# Shaping a minibinder against a Planctomycetia methyltransferase

The target is a type 11 methyltransferase from Planctomycetia, or possibly one domain of it. Its binding site spans helices and loops, where aromatic side chains lie among arginines and aspartates. The binder is a helical protein of 63 residues.

Target sequence: MNIVAKTKRFANSVLFNLRVHGFADRKYLREVMLPAMAETKPSNVMLAGTRRYNTGYPKLFNQQTTAVWTLDFDPRAARFGNGHLHRTCDIREMDRVFSGIRFDVVHINGLLGFGIDTDDDIKRMIEAVHRSLVAGGYMMLGWDADATVDPSENKTILARFEHKAFASLPARHRVVGMKGYDHVFDWFRQGEL

Starting binder: MKITFEDDEDGTLTRKEIERFYRRFLYNDPDEFLSFLKFMDNPKYQRAYKILKKILEKMEKKQ

Predicted structure:
């Protein structure tokens, strides 16, 4: 890659990341959801799926009192994770990988239809999350409205979870995307039932 | 540049699936998303990688 092409790619990457910060669903995460999560003063939080746009999300918590764990299936995504609290793993195996830890909140944004695709994938993920949460712990699923079936109506999810508001956050928040498609955030509380 | 899609001629991806991958590609850093697709051991993801890589190459040539 010549010097001109290399400089051009770098500038394009920076502009693209600035645009990501401006998207309404990412703005909601950064300005409303994650601050509200942090206000609950959790002991352990899982932010599943690390990408450039969310690299700074652990800083929204008081990391002196909250352990913010991250995971991603792709080993190269570790560069966007929370340092020594990051694990390269399949989320469907998170209960084994984080076996000594019970999470207050497991935050899963954008994996449905992009890695967690089949009903079996969802079932395995839900069981791993269920075993990883404290009693009464919460799971967040963020999903694209055109990419997957509504998780709040999924019997596999409802076998372990109740669709329920978390702290100041509603059970469902739908954001109209800048490109004409919606992103939806759903909260679920782990049931004893 | 307006891009439209059709069902993949070999049946690997439908038009709607390609459009979903393309929207996610536009929504994220292109190099990061292409890396994700290439990493997934799945025929649909590998085919999406090839399609979107060609689109990125065309975009770079027009600059």
């Amino acid at each position: 890659m010549n010097i001109v092409a290399k400089t051009k790619r770098f500038a394009n990457s920076v502009l693209f990341n600035l645009r990501v910060h401006g998207f309404a669903d990412r703005k909601y995460l950064r300005e409303v959801m994650l601050p509200a999560m942090a206000e609950t003063k959790p002991s352990n939080v899982m932010l599943a799926g690390t990408r450039r746009y969310n690299t700074g999300y652990p800083k929204l918590f008081n990391q002196q009192t909250t352990a913010v764990w991250t995971l991603d299936f792709d080993p190269r995504a570790a560069r966007f994770g929370n340092g020594h609290l990051h694990r390269t793993c399949d989320i469907r195996e998170m209960d084994r990988v984080f076996s000594g830890i019970r999470f207050d909140v497991v935050h899963i944004n954008g994996l449905l239809g992009f890695g967690i695709d089949t009903d079996d994938d969802i079932k395995r993920m839900i069981e791993a999350v269920h075993r990883s949460l404290v009693a009464g712990g919460y799971m967040m699923l963020g999903w694209d409205a055109d990419a997957t079936v509504d998780p709040s109506e999924n019997k596999t999810i409802l076998a372990r979870f109740e669709h329920k508001a978390f702290a100041s956050l509603p059970a469902r928040h739908r954001v109209v995307g800048m490109k004409g498609y919606d992103h939806v955030f759903d909260w679920f509380r782990q049931g004893e039932l | 540049m307006k891009i439209t899609f059709e069902d993949d001629e070999d049946g690997t991806l439908t038009r709607k699936e390609i459009e979903r991958f393309y929207r996610r590609f536009l929504y994220n850093d292109p190099d990061e998303f292409l890396s994700f697709l290439k990493f997934m051991d799945n025929p649909k993801y590998q085919r999406a990688y090839k399609i979107l890589k060609k689109i990125l190459e065309k975009m770079e040539k027009k600059q």

All structures and outcomes here are unverified predictions from a computer model. Each trial alters the working design, meaning the best binder so far.

## The loop after helix 1 and its neighbors

Here E32Q is predicted to keep binding steady, so the working design stays as it is. Early in binder helix 2, E32 rests against target R51, R52 and F80 and hydrogen bonds to the R52 backbone. Glutamine keeps that bond and reaches the target's T50 backbone too, suggesting that a neutral polar group can serve here.

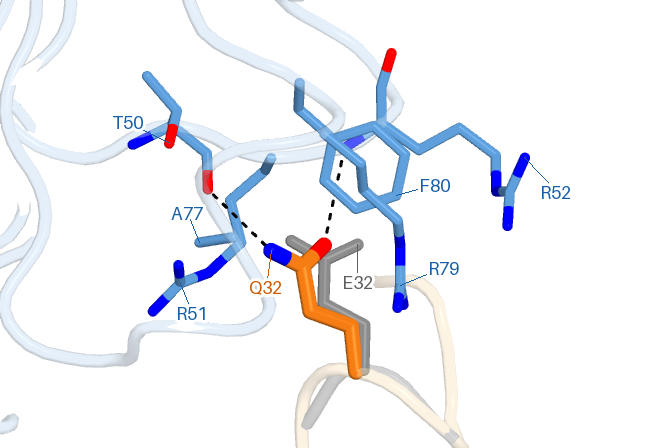
E32Q near target T50, R51, R52 and F80, with the old binder overlaid on the new pose, the old side chain gray, the new one orange and target residues blue. Here and below, any dashes link polar atoms that lie close in one sampled model; the text counts only contacts that most of the models share.

Predicted binding after N28D is worse than that of the working design. Binder loop residue N28 only grazes target F16 and R26, whereas aspartate forms a salt bridge with R26. That looks favorable, so the contacts do not explain the decline.

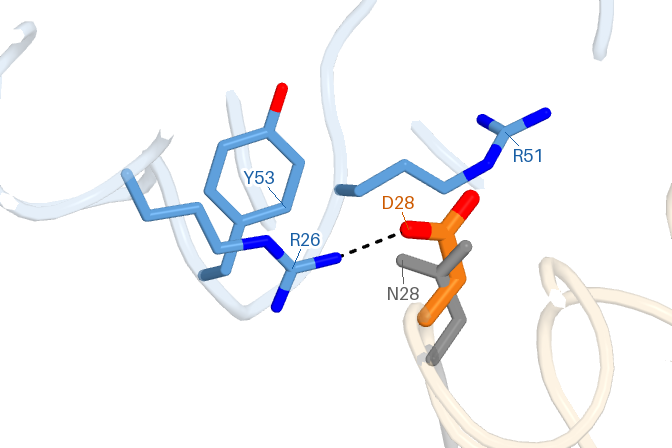
N28D beside target R26, R51 and Y53, with the old binder overlaid on the new pose.

Introduced into the binder, D29N gives a severely compromised predicted affinity. In the same loop, D29 forms a salt bridge with target R52, hydrogen bonds to S13 and touches F16. The variant has no reliable placement on the target. Asparagine is nearly the same shape as aspartate, which points to the lost charge as the cause.

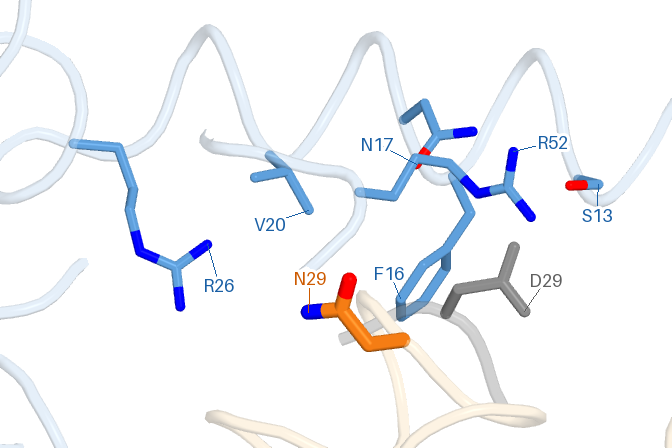
D29N superimposed on the earlier pose, near target S13, F16 and R52.

## Where helices 1 and 2 meet the target

Following R24L/F39V, the binder is expected to hold the target less tightly. In binder helix 1, R24 lies against target F114, pairs with D144 and hydrogen bonds to the G110 backbone; leucine retains only the F114 contact. In binder helix 2, valine keeps F39's contacts with target F73 and D74 but misses P75. Either replacement could be responsible.

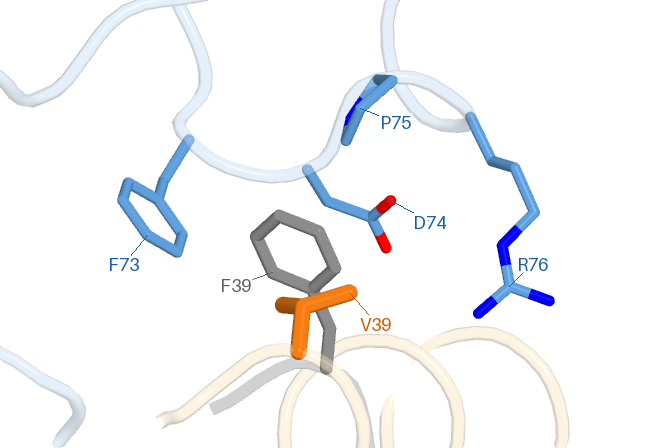
F39V beside target F73, D74, P75 and R76.

The R20L/L26F mutant should, by prediction, bind far less avidly than the working design. Both positions are in binder helix 1, where R20 leans on target A147 and L26 brushes F16. The model cannot settle on a complex for the variant, and these modest contacts do not reveal why.

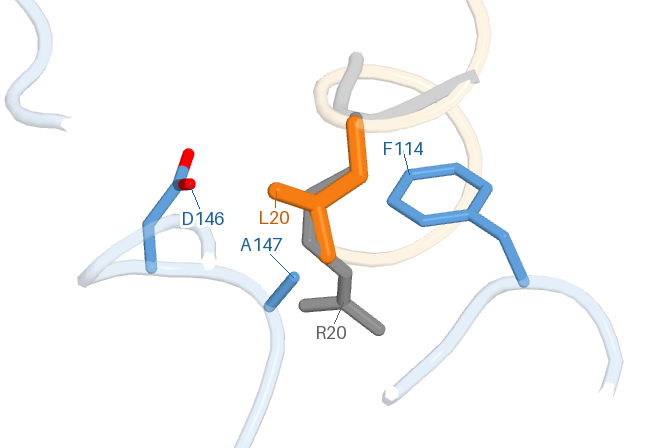
R20L superimposed on the earlier pose, near target F114, D146 and A147.

Here P30D sharply lowers predicted binding and leaves no dependable pose. P30 opens binder helix 2 and sits against target F16. Proline restricts the backbone, so it may help to position the adjoining loop in a way that aspartate cannot.

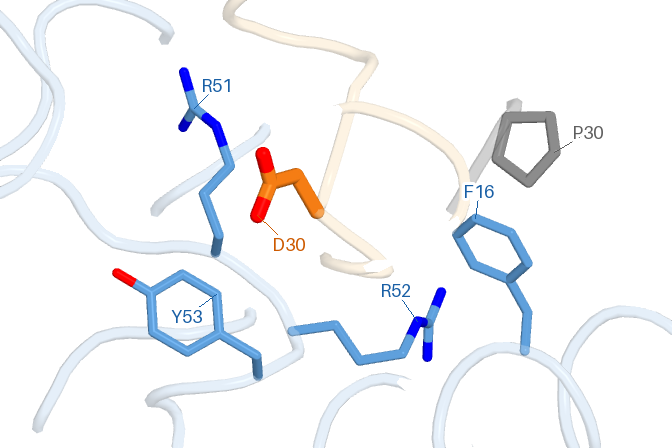
P30D superimposed on the earlier pose, near target F16, R52 and Y53.

Computed binding after R24K is much worse than that of the working design, with the binder's position uncertain. Lysine keeps the charge but lacks arginine's flat guanidinium group, which may be what lets binder R24 engage target G110, F114 and D144 together. Leucine lacks it too, though why the earlier leucine variant suffers less is unclear.

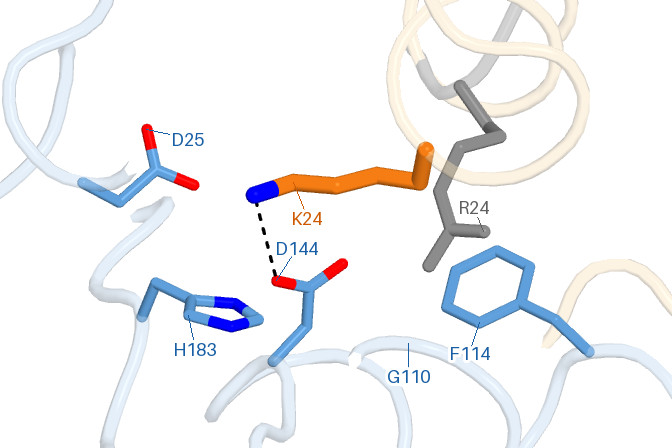
R24K among target G110, F114 and D144.

## Around the end of helix 1

Introduced together, Y27L/D29N give a greatly reduced predicted affinity and no trustworthy complex. Near the end of binder helix 1, Y27 lies against target F23, D25 and R26 and hydrogen bonds to D25, which a leucine side chain cannot do. However, D29N is already very damaging alone, so this trial says little about leucine.

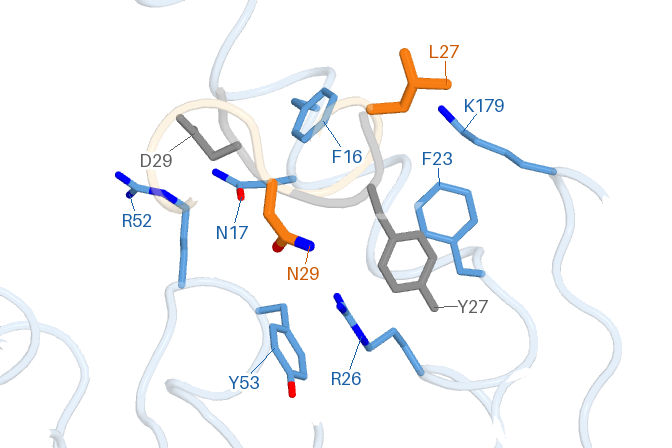
Y27L/D29N superimposed on the earlier pose, near target F16, F23, R26 and R52.

Following R20Q/N28M, the binder is predicted to hold the target much less tightly. Glutamine removes the charge from binder R20, beside target A147, while methionine puts a greasy chain in the binder loop near target R26. Without a credible pose, and with both changes made at once, the cause stays open.

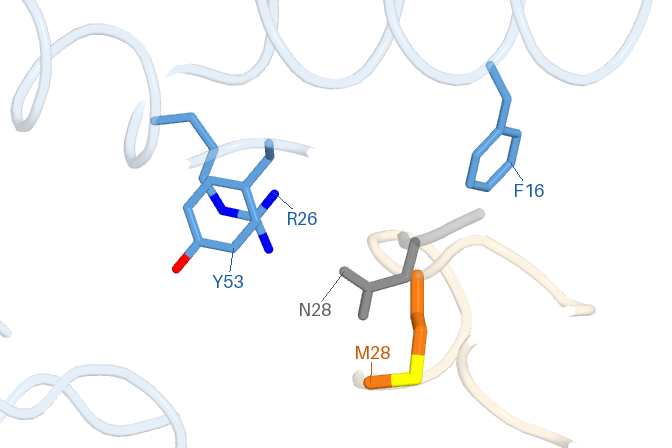
N28M superimposed on the earlier pose, near target F16, R26 and Y53.

The D29M mutant should bind far less avidly in the model, which finds no convincing arrangement for it. Methionine cannot reproduce binder D29's salt bridge to target R52. Since polar asparagine also does badly, the negative charge again looks important.

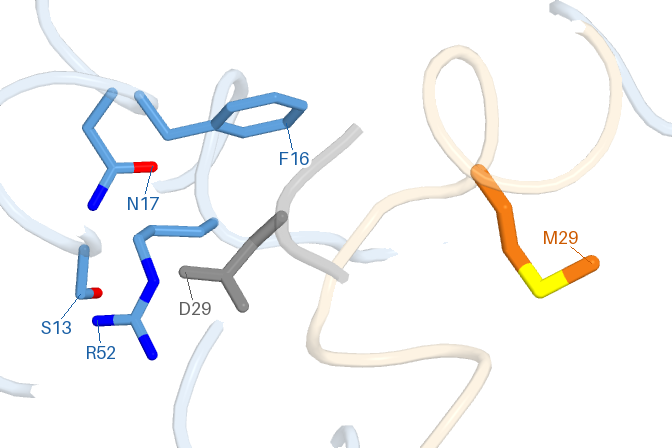
D29M superimposed on the earlier pose, near target S13, F16 and R52.

Here Y27S/P30W lowers predicted binding steeply, leaving the complex unresolved. Serine is probably too short to cover target F23 and reach D25 as binder Y27 does. Tryptophan replaces the compact proline next to target F16 with a bulky ring system. Either change could upset the fit.

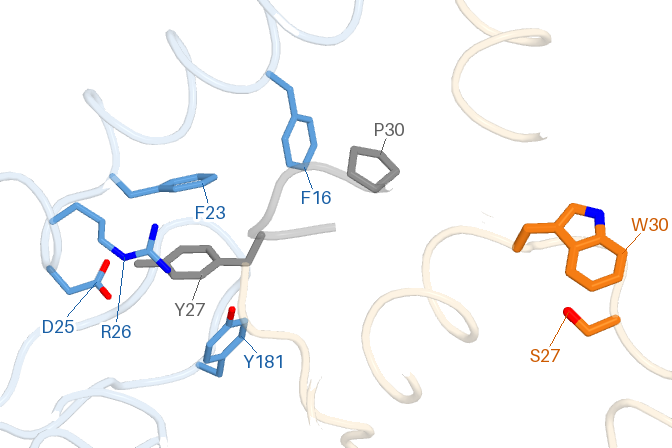
Y27S/P30W superimposed on the earlier pose, near target F16, F23, D25 and R26.

Modelled binding after Y27D/E32Q is far worse than that of the working design, and no pose is well supported. Glutamine at binder position 32, near target R52, is tolerated alone, so suspicion falls on Y27D. It removes the ring from target F23 and would put a negative charge near target D25, where repulsion is plausible.

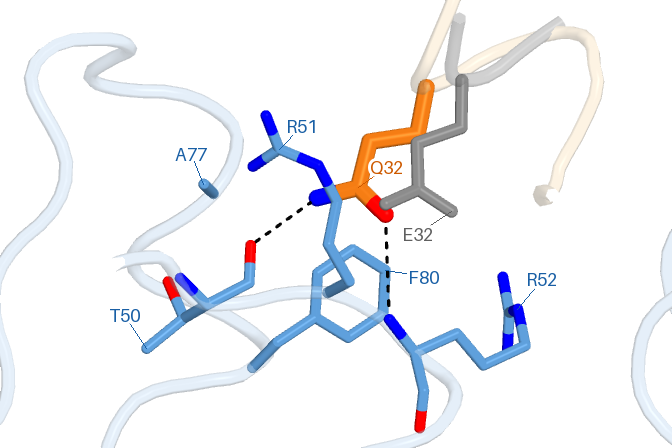
E32Q near target T50, R51, R52 and F80.

## Along helix 2 and back to helix 1

Introduced into the binder, F39L gives an improved predicted affinity and joins the working design. Leucine keeps the helix 2 contacts with target F73 and D74 but gives up P75. Binder P30 also loses touch with target F16, and binder S35 loses a hydrogen bond to target R76. These losses do not explain the gain. Leucine may simply fit better; valine touches the same residues, but its effect is obscured by R24L.

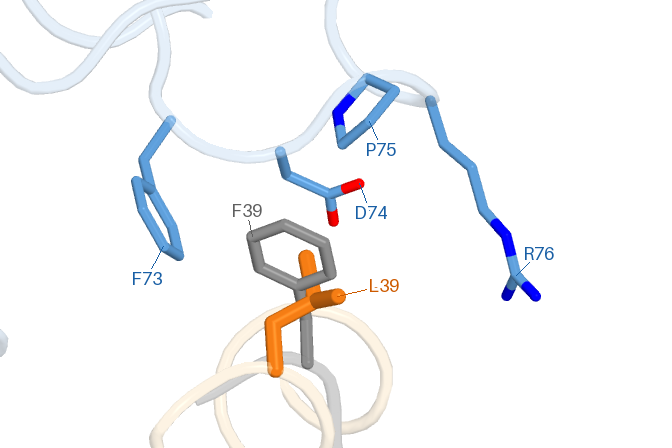
F39L beside target F73, D74, P75 and R76.

Following L26I/Y27R, the binder is expected to hold the target more tightly, and both replacements are carried forward. Binder L26 has little contact with the target, whereas I26 makes a backbone hydrogen bond to target R19. Binder R27 still lies against target F23 and turns the tyrosine's hydrogen bond with D25 into a salt bridge, despite the like charge of target R26 nearby. A preference for positive charge would fit the Y27D result, though neither replacement is tested alone.

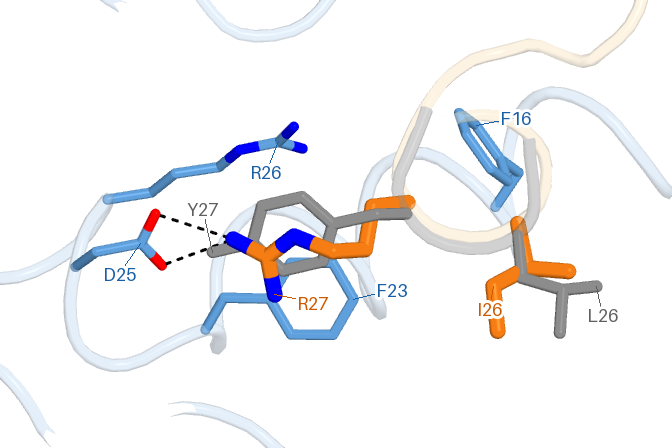
L26I/Y27R near target F16, F23, D25 and R26.

The R23F/E32D mutant should, by prediction, bind about as well as the working design, and is not adopted. In binder helix 1, R23 pairs with target D146 and touches Y181; phenylalanine gives up the salt bridge and lies along target K179, G180 and Y181. The shorter aspartate at binder position 32 switches its salt bridge from target R52 to R79 while staying against F80. New contacts may offset the lost ones.

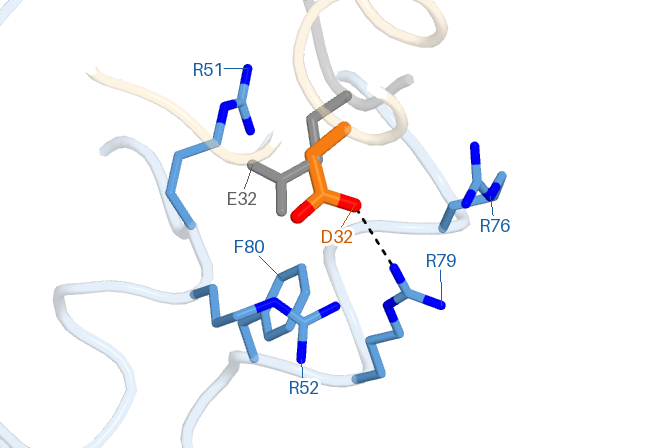
E32D among target R51, R52, R79 and F80.

Here F33V/F36S raises predicted binding, and both replacements enter the working design. The two phenylalanines of binder helix 2 had rested on target F114. V33 makes no lasting target contact, but S36 hydrogen bonds to target R51 and D74 and touches F73. Elsewhere, binder R20 gains a hydrogen bond to the target's D146 backbone, binder R27 gains one to Y181, and the salt bridge with target D144 passes from binder R24 to R23. Smaller side chains may let the helices settle against polar partners, although the credit cannot be divided.

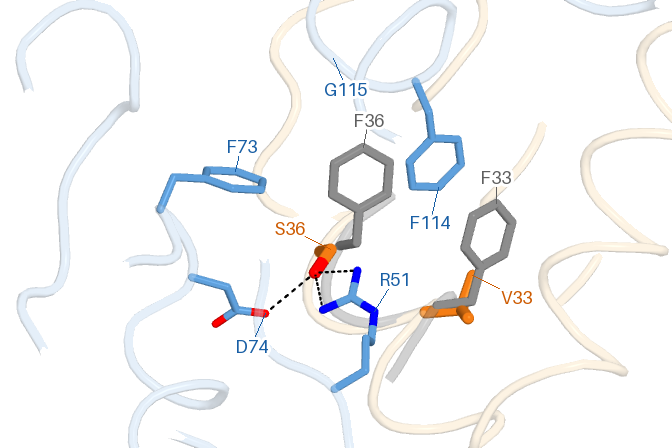
F33V/F36S near target R51, F73, D74 and F114.

## What the target wants

The best design carries L26I/Y27R/F33V/F36S/F39L. It is predicted to bind far better than the starting binder, with a confidently modelled interface.

Final binder: MKITFEDDEDGTLTRKEIERFYRRFIRNDPDEVLSSLKLMDNPKYQRAYKILKKILEKMEKKQ

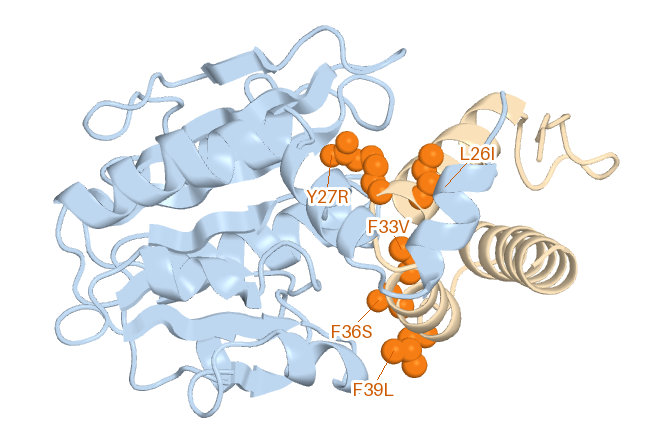
The final complex, with the target pale blue, the binder pale orange and side chains that differ from the start as orange spheres.

The predictions favor an arginine-rich helix 1. Binder R24 meets target G110 and F114, R27 pairs with target D25, and R20 and R23 engage the region around target D146, although position 23 accepts phenylalanine alongside E32D. Binder F21 and Y45, never varied, supply aromatic contacts with target F114.

In and just after the loop, the predictions favor D29 opposite target R52, with N28 and P30 on either side and an acid or glutamine at position 32. Along helix 2 they favor leucine at 39 against target F73, and a small polar serine at 36 beside target R51 and D74, together with valine at 33.

The changes to avoid in the binder are neutralizing D29, swapping R24 for lysine, and placing aspartate at 28, at 30 or probably at 27. On this surface, neither a conserved charge nor an extra salt bridge guarantees good predicted binding.